Side-chain replacements in a minibinder against a bacterial anti-sigma factor antagonist

The target is a bacterial anti-sigma factor antagonist.

Target sequence: MEMKPRMVGNVAVLAITGRLDANTVPPVQQWLEQATGAPGARVLVDLSETTFVDSTALATLVSALKRCQQGQGEFALCGLRRPVLMIFELTRLDKAFTIFVDADHALSVLNA

Starting binder sequence: SPVLTPEILDIIAIDGDQLKAAYQRMSDEEIGREMELLMKLIDALRRGEVTPEEVRAAHAAYQ

In silico complex, binder last:
Amino acid sequence: MEMKPRMVGNVAVLAITGRLDANTVPPVQQWLEQATGAPGARVLVDLSETTFVDSTALATLVSALKRCQQGQGEFALCGLRRPVLMIFELTRLDKAFTIFVDADHALSVLNA
Amino acid sequence: SPVLTPEILDIIAIDGDQLKAAYQRMSDEEIGREMELLMKLIDALRRGEVTPEEVRAAHAAYQ
């Protein structure tokens, strides 16, 4: 698993490559706790190169969403590949998150 | 299907508009438990033990 944080305007972006699971999530969780802890935080997680998620990954993303909303921020995902998107749709997690097709669309909205 | 338990069906039956608010009221530990239950469904789908069509049908019938 690789993670690539960057700032684009006011949006903190984390791109995740490979598997996001109990073995790889700890550095991602740490980054998300810091990025979503600021009031009014705008956070985008780019999953376009993410190949696998497990329950620990899903819990980490939901907890980050919760924290971001408590600070009156915005939290979004983008680039969900078909196998991951199907999991979100069948579990209804697609209704909890704001999901964009890719980072360019997400950033155009989040930086507006 | 043995994975489509009432507990899992209760989780996926939540109205999408209410789901975000529900997570706001939950502790991180409660969120973790709920994701573990959903992961049983996810693992069964990945192993082919249940199909997407079966999940959609069970969800529709549970309503």

All structures and outcomes described here are computed predictions, and none has been measured.

Trial 1. Binder methionine 35, in helix 3, is changed to glutamine. In the starting design, which is the first reference, the methionine lies against target Ser55, Leu58, Ala59, Val62 and Leu93. Predicted binding after the replacement is weaker, and the reference stands. Of these target residues, Gln35 retains only Leu58 and Ala59. A polar amide is probably a poor substitute for a thioether on this largely nonpolar surface.

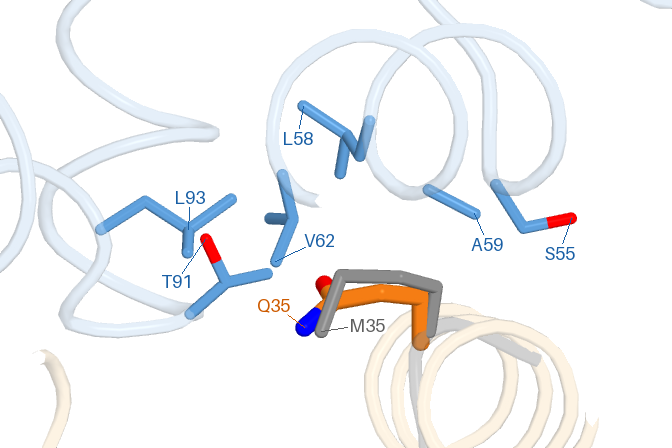
Methionine 35 (gray) to glutamine (orange), with target Ser55, Leu58, Ala59, Val62, Thr91 and Leu93 in blue. In every panel, a dashed line is a polar contact in that particular model; the text counts only contacts that most of the models share.

Trial 2. Binder histidine 59, a helix 4 residue hydrogen bonded to target Arg92, is changed to arginine. The modelled complex is likely tighter than with the reference, and this variant becomes the new reference. Arg59 forms a salt bridge with target Glu89 and hydrogen bonds to the backbone of Glu89 and Leu90, while binder Arg56 also pairs with Glu89. These gains appear to outweigh the cost of resting against the like-charged target Arg92.

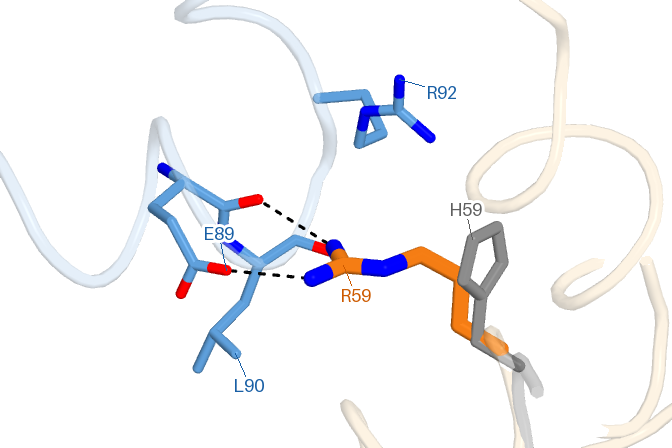
Histidine 59 to arginine, with target Glu89, Leu90 and Arg92.

Trial 3. The binder is changed by two replacements, isoleucine 12 to histidine in helix 1 and lysine 20 to threonine in helix 2. The isoleucine contacts target Thr91, and the lysine target Gln69. What follows for predicted binding is impairment, so neither is kept. His12 has no stable partner on the target, and Thr20 only grazes target Gln69 and Ala96. Lost packing at either position could be responsible.

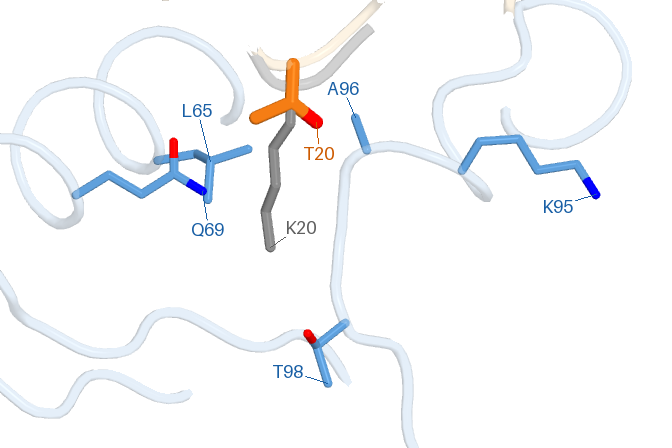
Lysine 20 to threonine, with target Leu65, Gln69, Lys95 and Ala96.

Trial 4. Binder leucine 19, which sits in helix 2 against target Arg92 and Ala96, is changed to valine. The computed verdict on binding is favorable, and Val19 joins Arg59 in the reference. The valine preserves the leucine's contacts and adds target Lys95. Its shorter side chain may let helix 2 settle more closely against this part of the target.

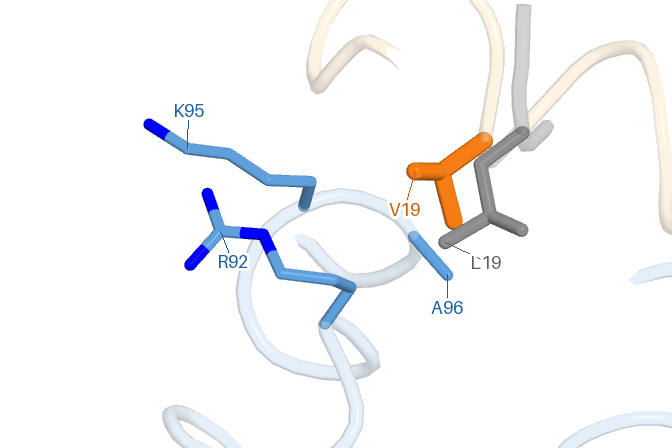
Leucine 19 to valine, with target Arg92, Lys95 and Ala96.

Trial 5. Binder tyrosine 23, whose ring extends from helix 2 onto target Val62 and Leu93, is changed to arginine. Binding is predicted to be much weaker, and the tyrosine stays. Arg23 makes only glancing contact with target Val62, Lys66 and Leu93, and nearby binder residues lose their packing against target Lys66 and Gln69. The likely cause is the exchange of a ring that covers nonpolar side chains for a positive charge close to a target lysine.

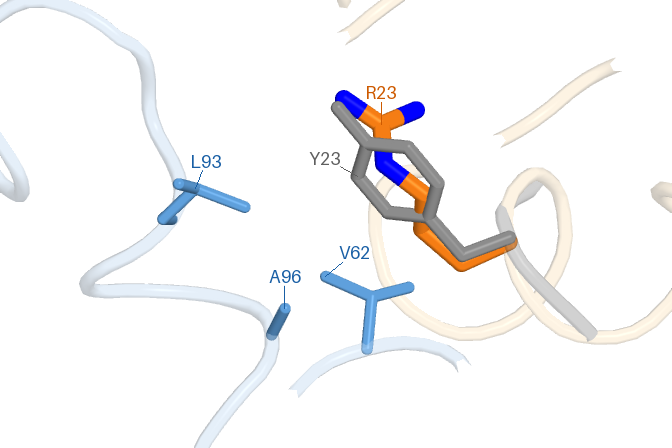
Tyrosine 23 to arginine, with target Val62, Leu93 and Ala96.

Trial 6. Binder methionine 35, which in the current reference touches target Ser55, Leu58, Ala59 and Leu93, is changed to phenylalanine. The complex is expected to be looser, and the reference is retained. Phe35 keeps these partners, reaches target Val62 and hydrogen bonds through its backbone to Ser55. However, binder Met39 loses target Asp54, and binder Ile42 loses target Thr91. The rigid ring may gain its local contacts at the expense of the fit farther along helix 3.

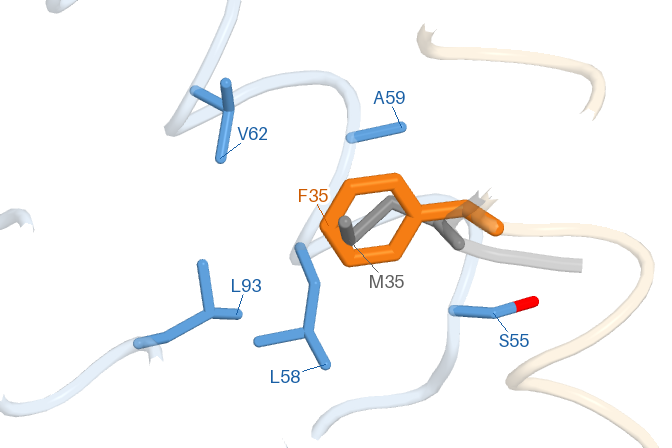
Methionine 35 to phenylalanine, with target Ser55, Leu58, Ala59, Val62 and Leu93.

Trial 7. Binder serine 27, a loop residue in marginal contact with target Lys66, is changed to glutamine. The predicted consequence for binding is severe impairment, and the replacement is dropped. The variant cannot be placed on the target with confidence, so contacts offer no explanation. One possibility is that the serine caps the start of helix 3, a role that glutamine fills poorly.

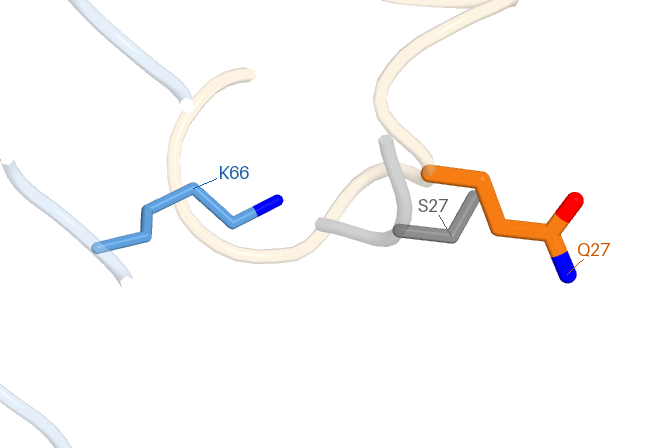
Serine 27 to glutamine, with target Lys66.

Trial 8. Binder glycine 16, in helix 2, is changed to glutamate, and arginine 56, in helix 4, to tyrosine. The glycine scarcely reaches target Lys95, whereas the arginine pairs with target Glu89 and rests on Leu90. The verdict on predicted binding is neutral, and neither is carried forward. Glu16 forms salt bridges with target Arg92 and Lys95. Tyr56 still rests on Leu90, but Glu89 loses its salt bridges to binder positions 56 and 59. Gains and losses may cancel, although neither replacement is tested alone.

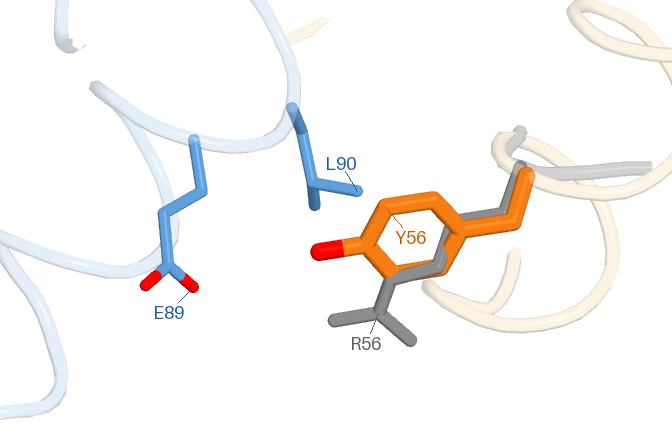
Arginine 56 to tyrosine, with target Glu89 and Leu90.

Trial 9. Binder arginine 46, in helix 3, is changed to valine. The arginine lies along target Phe52 and hydrogen bonds to the backbone of target Val53. Modelled binding after the replacement is weaker, and the arginine is retained. Val46 loses the hydrogen bond and only brushes Phe52. This target loop seems to call for a long side chain ending in a hydrogen bond donor.

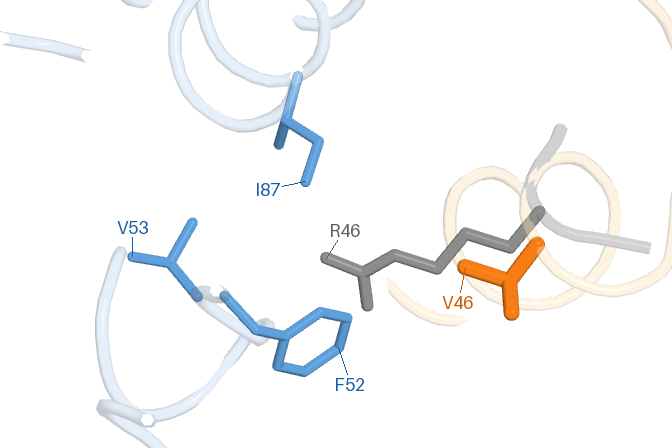
Arginine 46 to valine, with target Phe52, Val53 and Ile87.

Trial 10. Binder leucine 38, which meets target Thr91 from the middle of helix 3, is changed to lysine. The predicted complex is likely looser than with the reference, which is kept. Lys38 still touches Thr91 and adds a hydrogen bond to its backbone, but binder Ile12 loses Thr91 and binder Ile42 loses target Ile87. The new bond probably does not repay the cost of partly burying a charge and disturbing the adjacent packing.

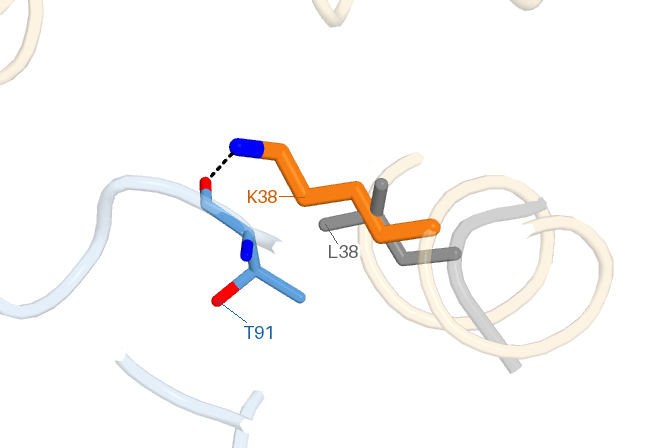
Leucine 38 to lysine, with target Thr91.

Trial 11. The binder is changed by isoleucine 12 to leucine together with methionine 35 to glutamine. The isoleucine touches target Thr91, and the methionine target Ser55, Leu58, Ala59 and Leu93. What follows is a large impairment of computed binding, and the pair is discarded. Leu12 keeps Thr91 and gains a backbone hydrogen bond to target Arg92, while Gln35 loses both target leucines. As in trial 1, lost nonpolar packing at position 35 probably contributes. The larger effect cannot be assigned to Leu12, because the reference also differs between these trials.

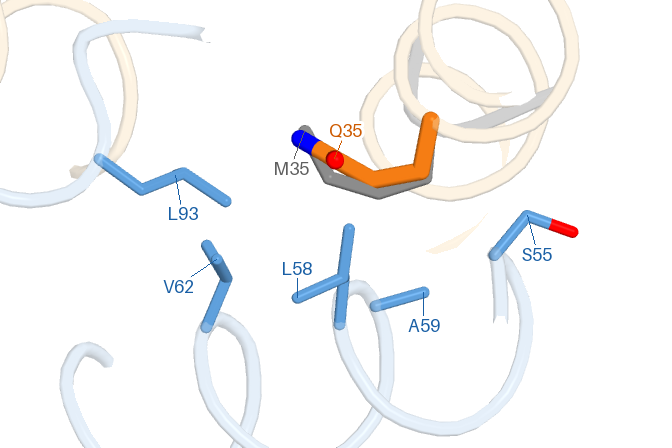
Methionine 35 to glutamine, with target Ser55, Leu58, Ala59, Val62 and Leu93.

Trial 12. Binder lysine 20 is changed to leucine, and methionine 39, in helix 3, to glycine. The lysine lies against target Gln69 and Ala96, and the methionine against target Asp54 and Ser55. The predicted binding verdict is favorable, and both replacements enter the reference. Leu20 now meets target Leu65, while Gly39 has only a faint contact with Ser55. The benefit could come from the nonpolar pairing of leucines, from removing bulk beside polar target residues, or from both.

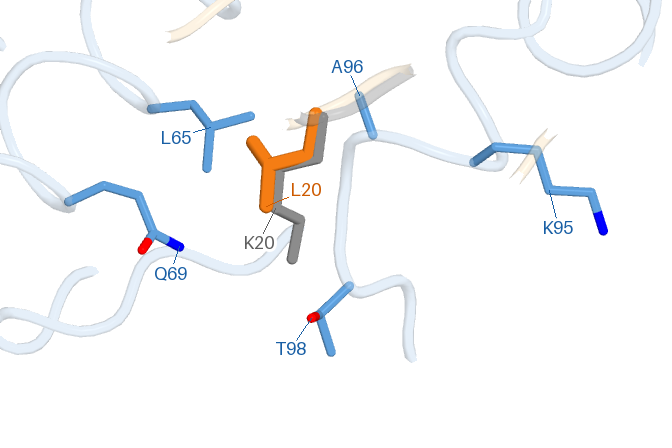
Lysine 20 to leucine, with target Leu65, Gln69, Lys95 and Ala96.

Trial 13. Binder glutamate 36, a helix 3 residue that just skims target Ser55, is changed to lysine. Predicted binding is about the same, and the reference is unchanged. Lys36 has an equally slight contact with Ser55. The position probably lies too far toward solvent for a reversal of charge to matter.

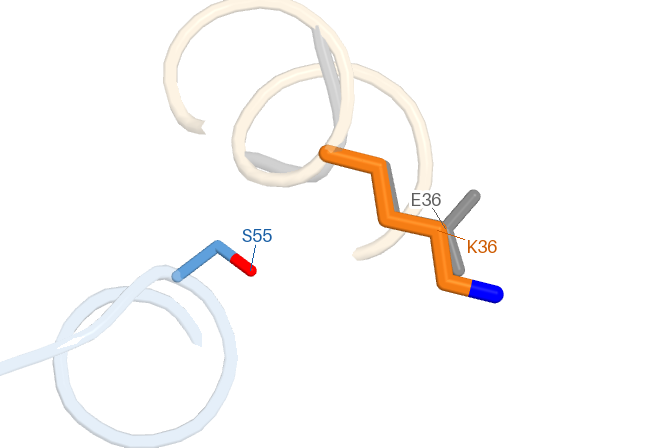
Glutamate 36 to lysine, with target Ser55.

Trial 14. Binder methionine 26 is changed to proline, and leucine 38 to asparagine. The methionine, in the loop before helix 3, hydrogen bonds through its backbone to target Lys66, and the leucine contacts target Thr91. The complex is expected to be far looser than with the reference, and neither replacement is adopted. No reliable binding arrangement emerges, so new contacts cannot be described. Proline may distort the loop, and asparagine may be too short and polar for position 38, but their effects are not separable.

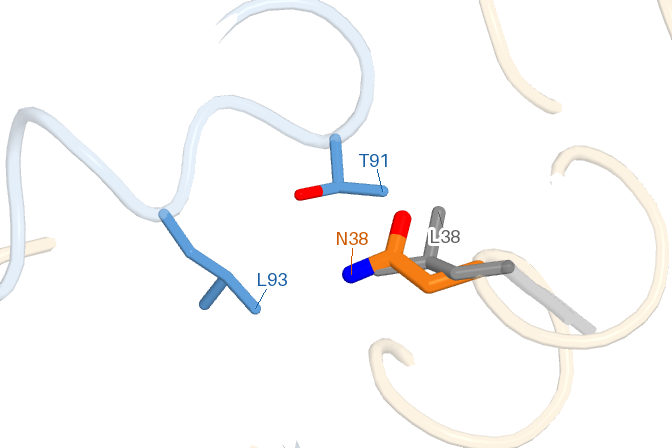
Leucine 38 to asparagine, with target Thr91 and Leu93.

Trial 15. Helix 3 of the binder is changed by methionine 35 to serine and isoleucine 42 to asparagine. The methionine covers target Ser55, Leu58, Ala59 and Leu93, and the isoleucine target Ile87 and Thr91. The result for modelled binding is a large impairment, and the reference stands. Ser35 reaches only Ala59. Asn42 keeps Ile87 and hydrogen bonds to the backbone of target Val53, while binder Arg46 loses its own bond there. Together, the small polar side chains probably leave too much nonpolar surface uncovered.

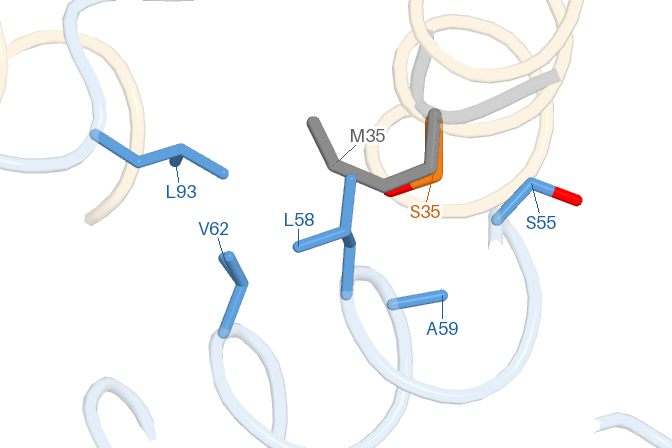
Methionine 35 to serine, with target Ser55, Leu58, Ala59, Val62 and Leu93.

Trial 16. Binder isoleucine 31, which sits early in helix 3 against target Ala59, Val62 and Lys66, is changed to glutamine. The computed verdict on binding is neutral, and the isoleucine remains. Gln31 hydrogen bonds to target Ser63 and Lys66, while binder Asp28 loses its interactions with the same residues. The new polar contacts appear roughly to compensate for those displaced and for the lost packing.

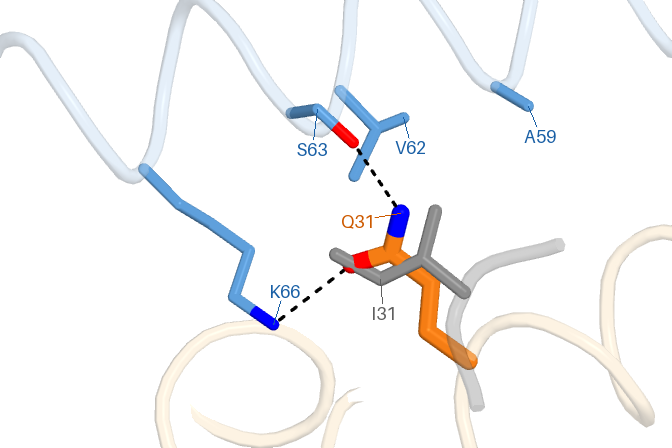
Isoleucine 31 to glutamine, with target Ala59, Val62, Ser63 and Lys66.

The best design overall is the reference established in trial 12. It carries leucine 19 to valine, lysine 20 to leucine, methionine 39 to glycine and histidine 59 to arginine. Its interface is modelled with confidence, and it is predicted to bind far better than the starting design.

Final binder sequence: SPVLTPEILDIIAIDGDQVLAAYQRMSDEEIGREMELLGKLIDALRRGEVTPEEVRAARAAYQ

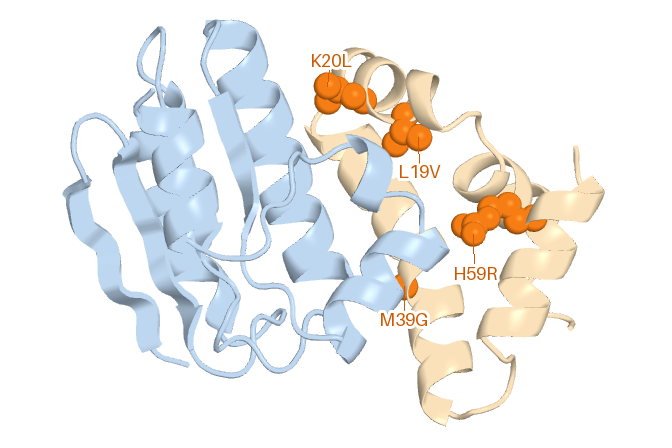
The whole final complex, with the target in pale blue, the binder in pale orange and the side chains that differ from the start as orange spheres.

The predictions favor a binder that covers the target's nonpolar helical surface with well-fitted, uncharged side chains. Binder position 35, over target Leu58, Ala59 and Leu93, does better with flexible methionine than with polar glutamine or bulky phenylalanine. Binder Tyr23 suits target Val62 and Leu93, and binder Leu38 suits target Thr91. Binder Ile12 and Ile42 extend this packing, although each is varied only alongside another replacement. In binder helix 2, compact valine is preferred to leucine at position 19, and Leu20 is favored in combination with Gly39.

Around this core, the predictions favor arginines that reach target backbone and acidic groups: binder Arg46 at target Phe52 and Val53, and binder Arg59 at target Glu89. Binder position 31 tolerates glutamine, and position 36 accepts either charge. The changes to avoid are a positive charge at binder position 23 or 38, polar residues at 35, a short nonpolar side chain at 46, and glutamine in place of the loop residue Ser27, which matters despite its slight contact with the target. An added hydrogen bond or salt bridge is no assurance of stronger predicted binding when existing contacts are lost along with it.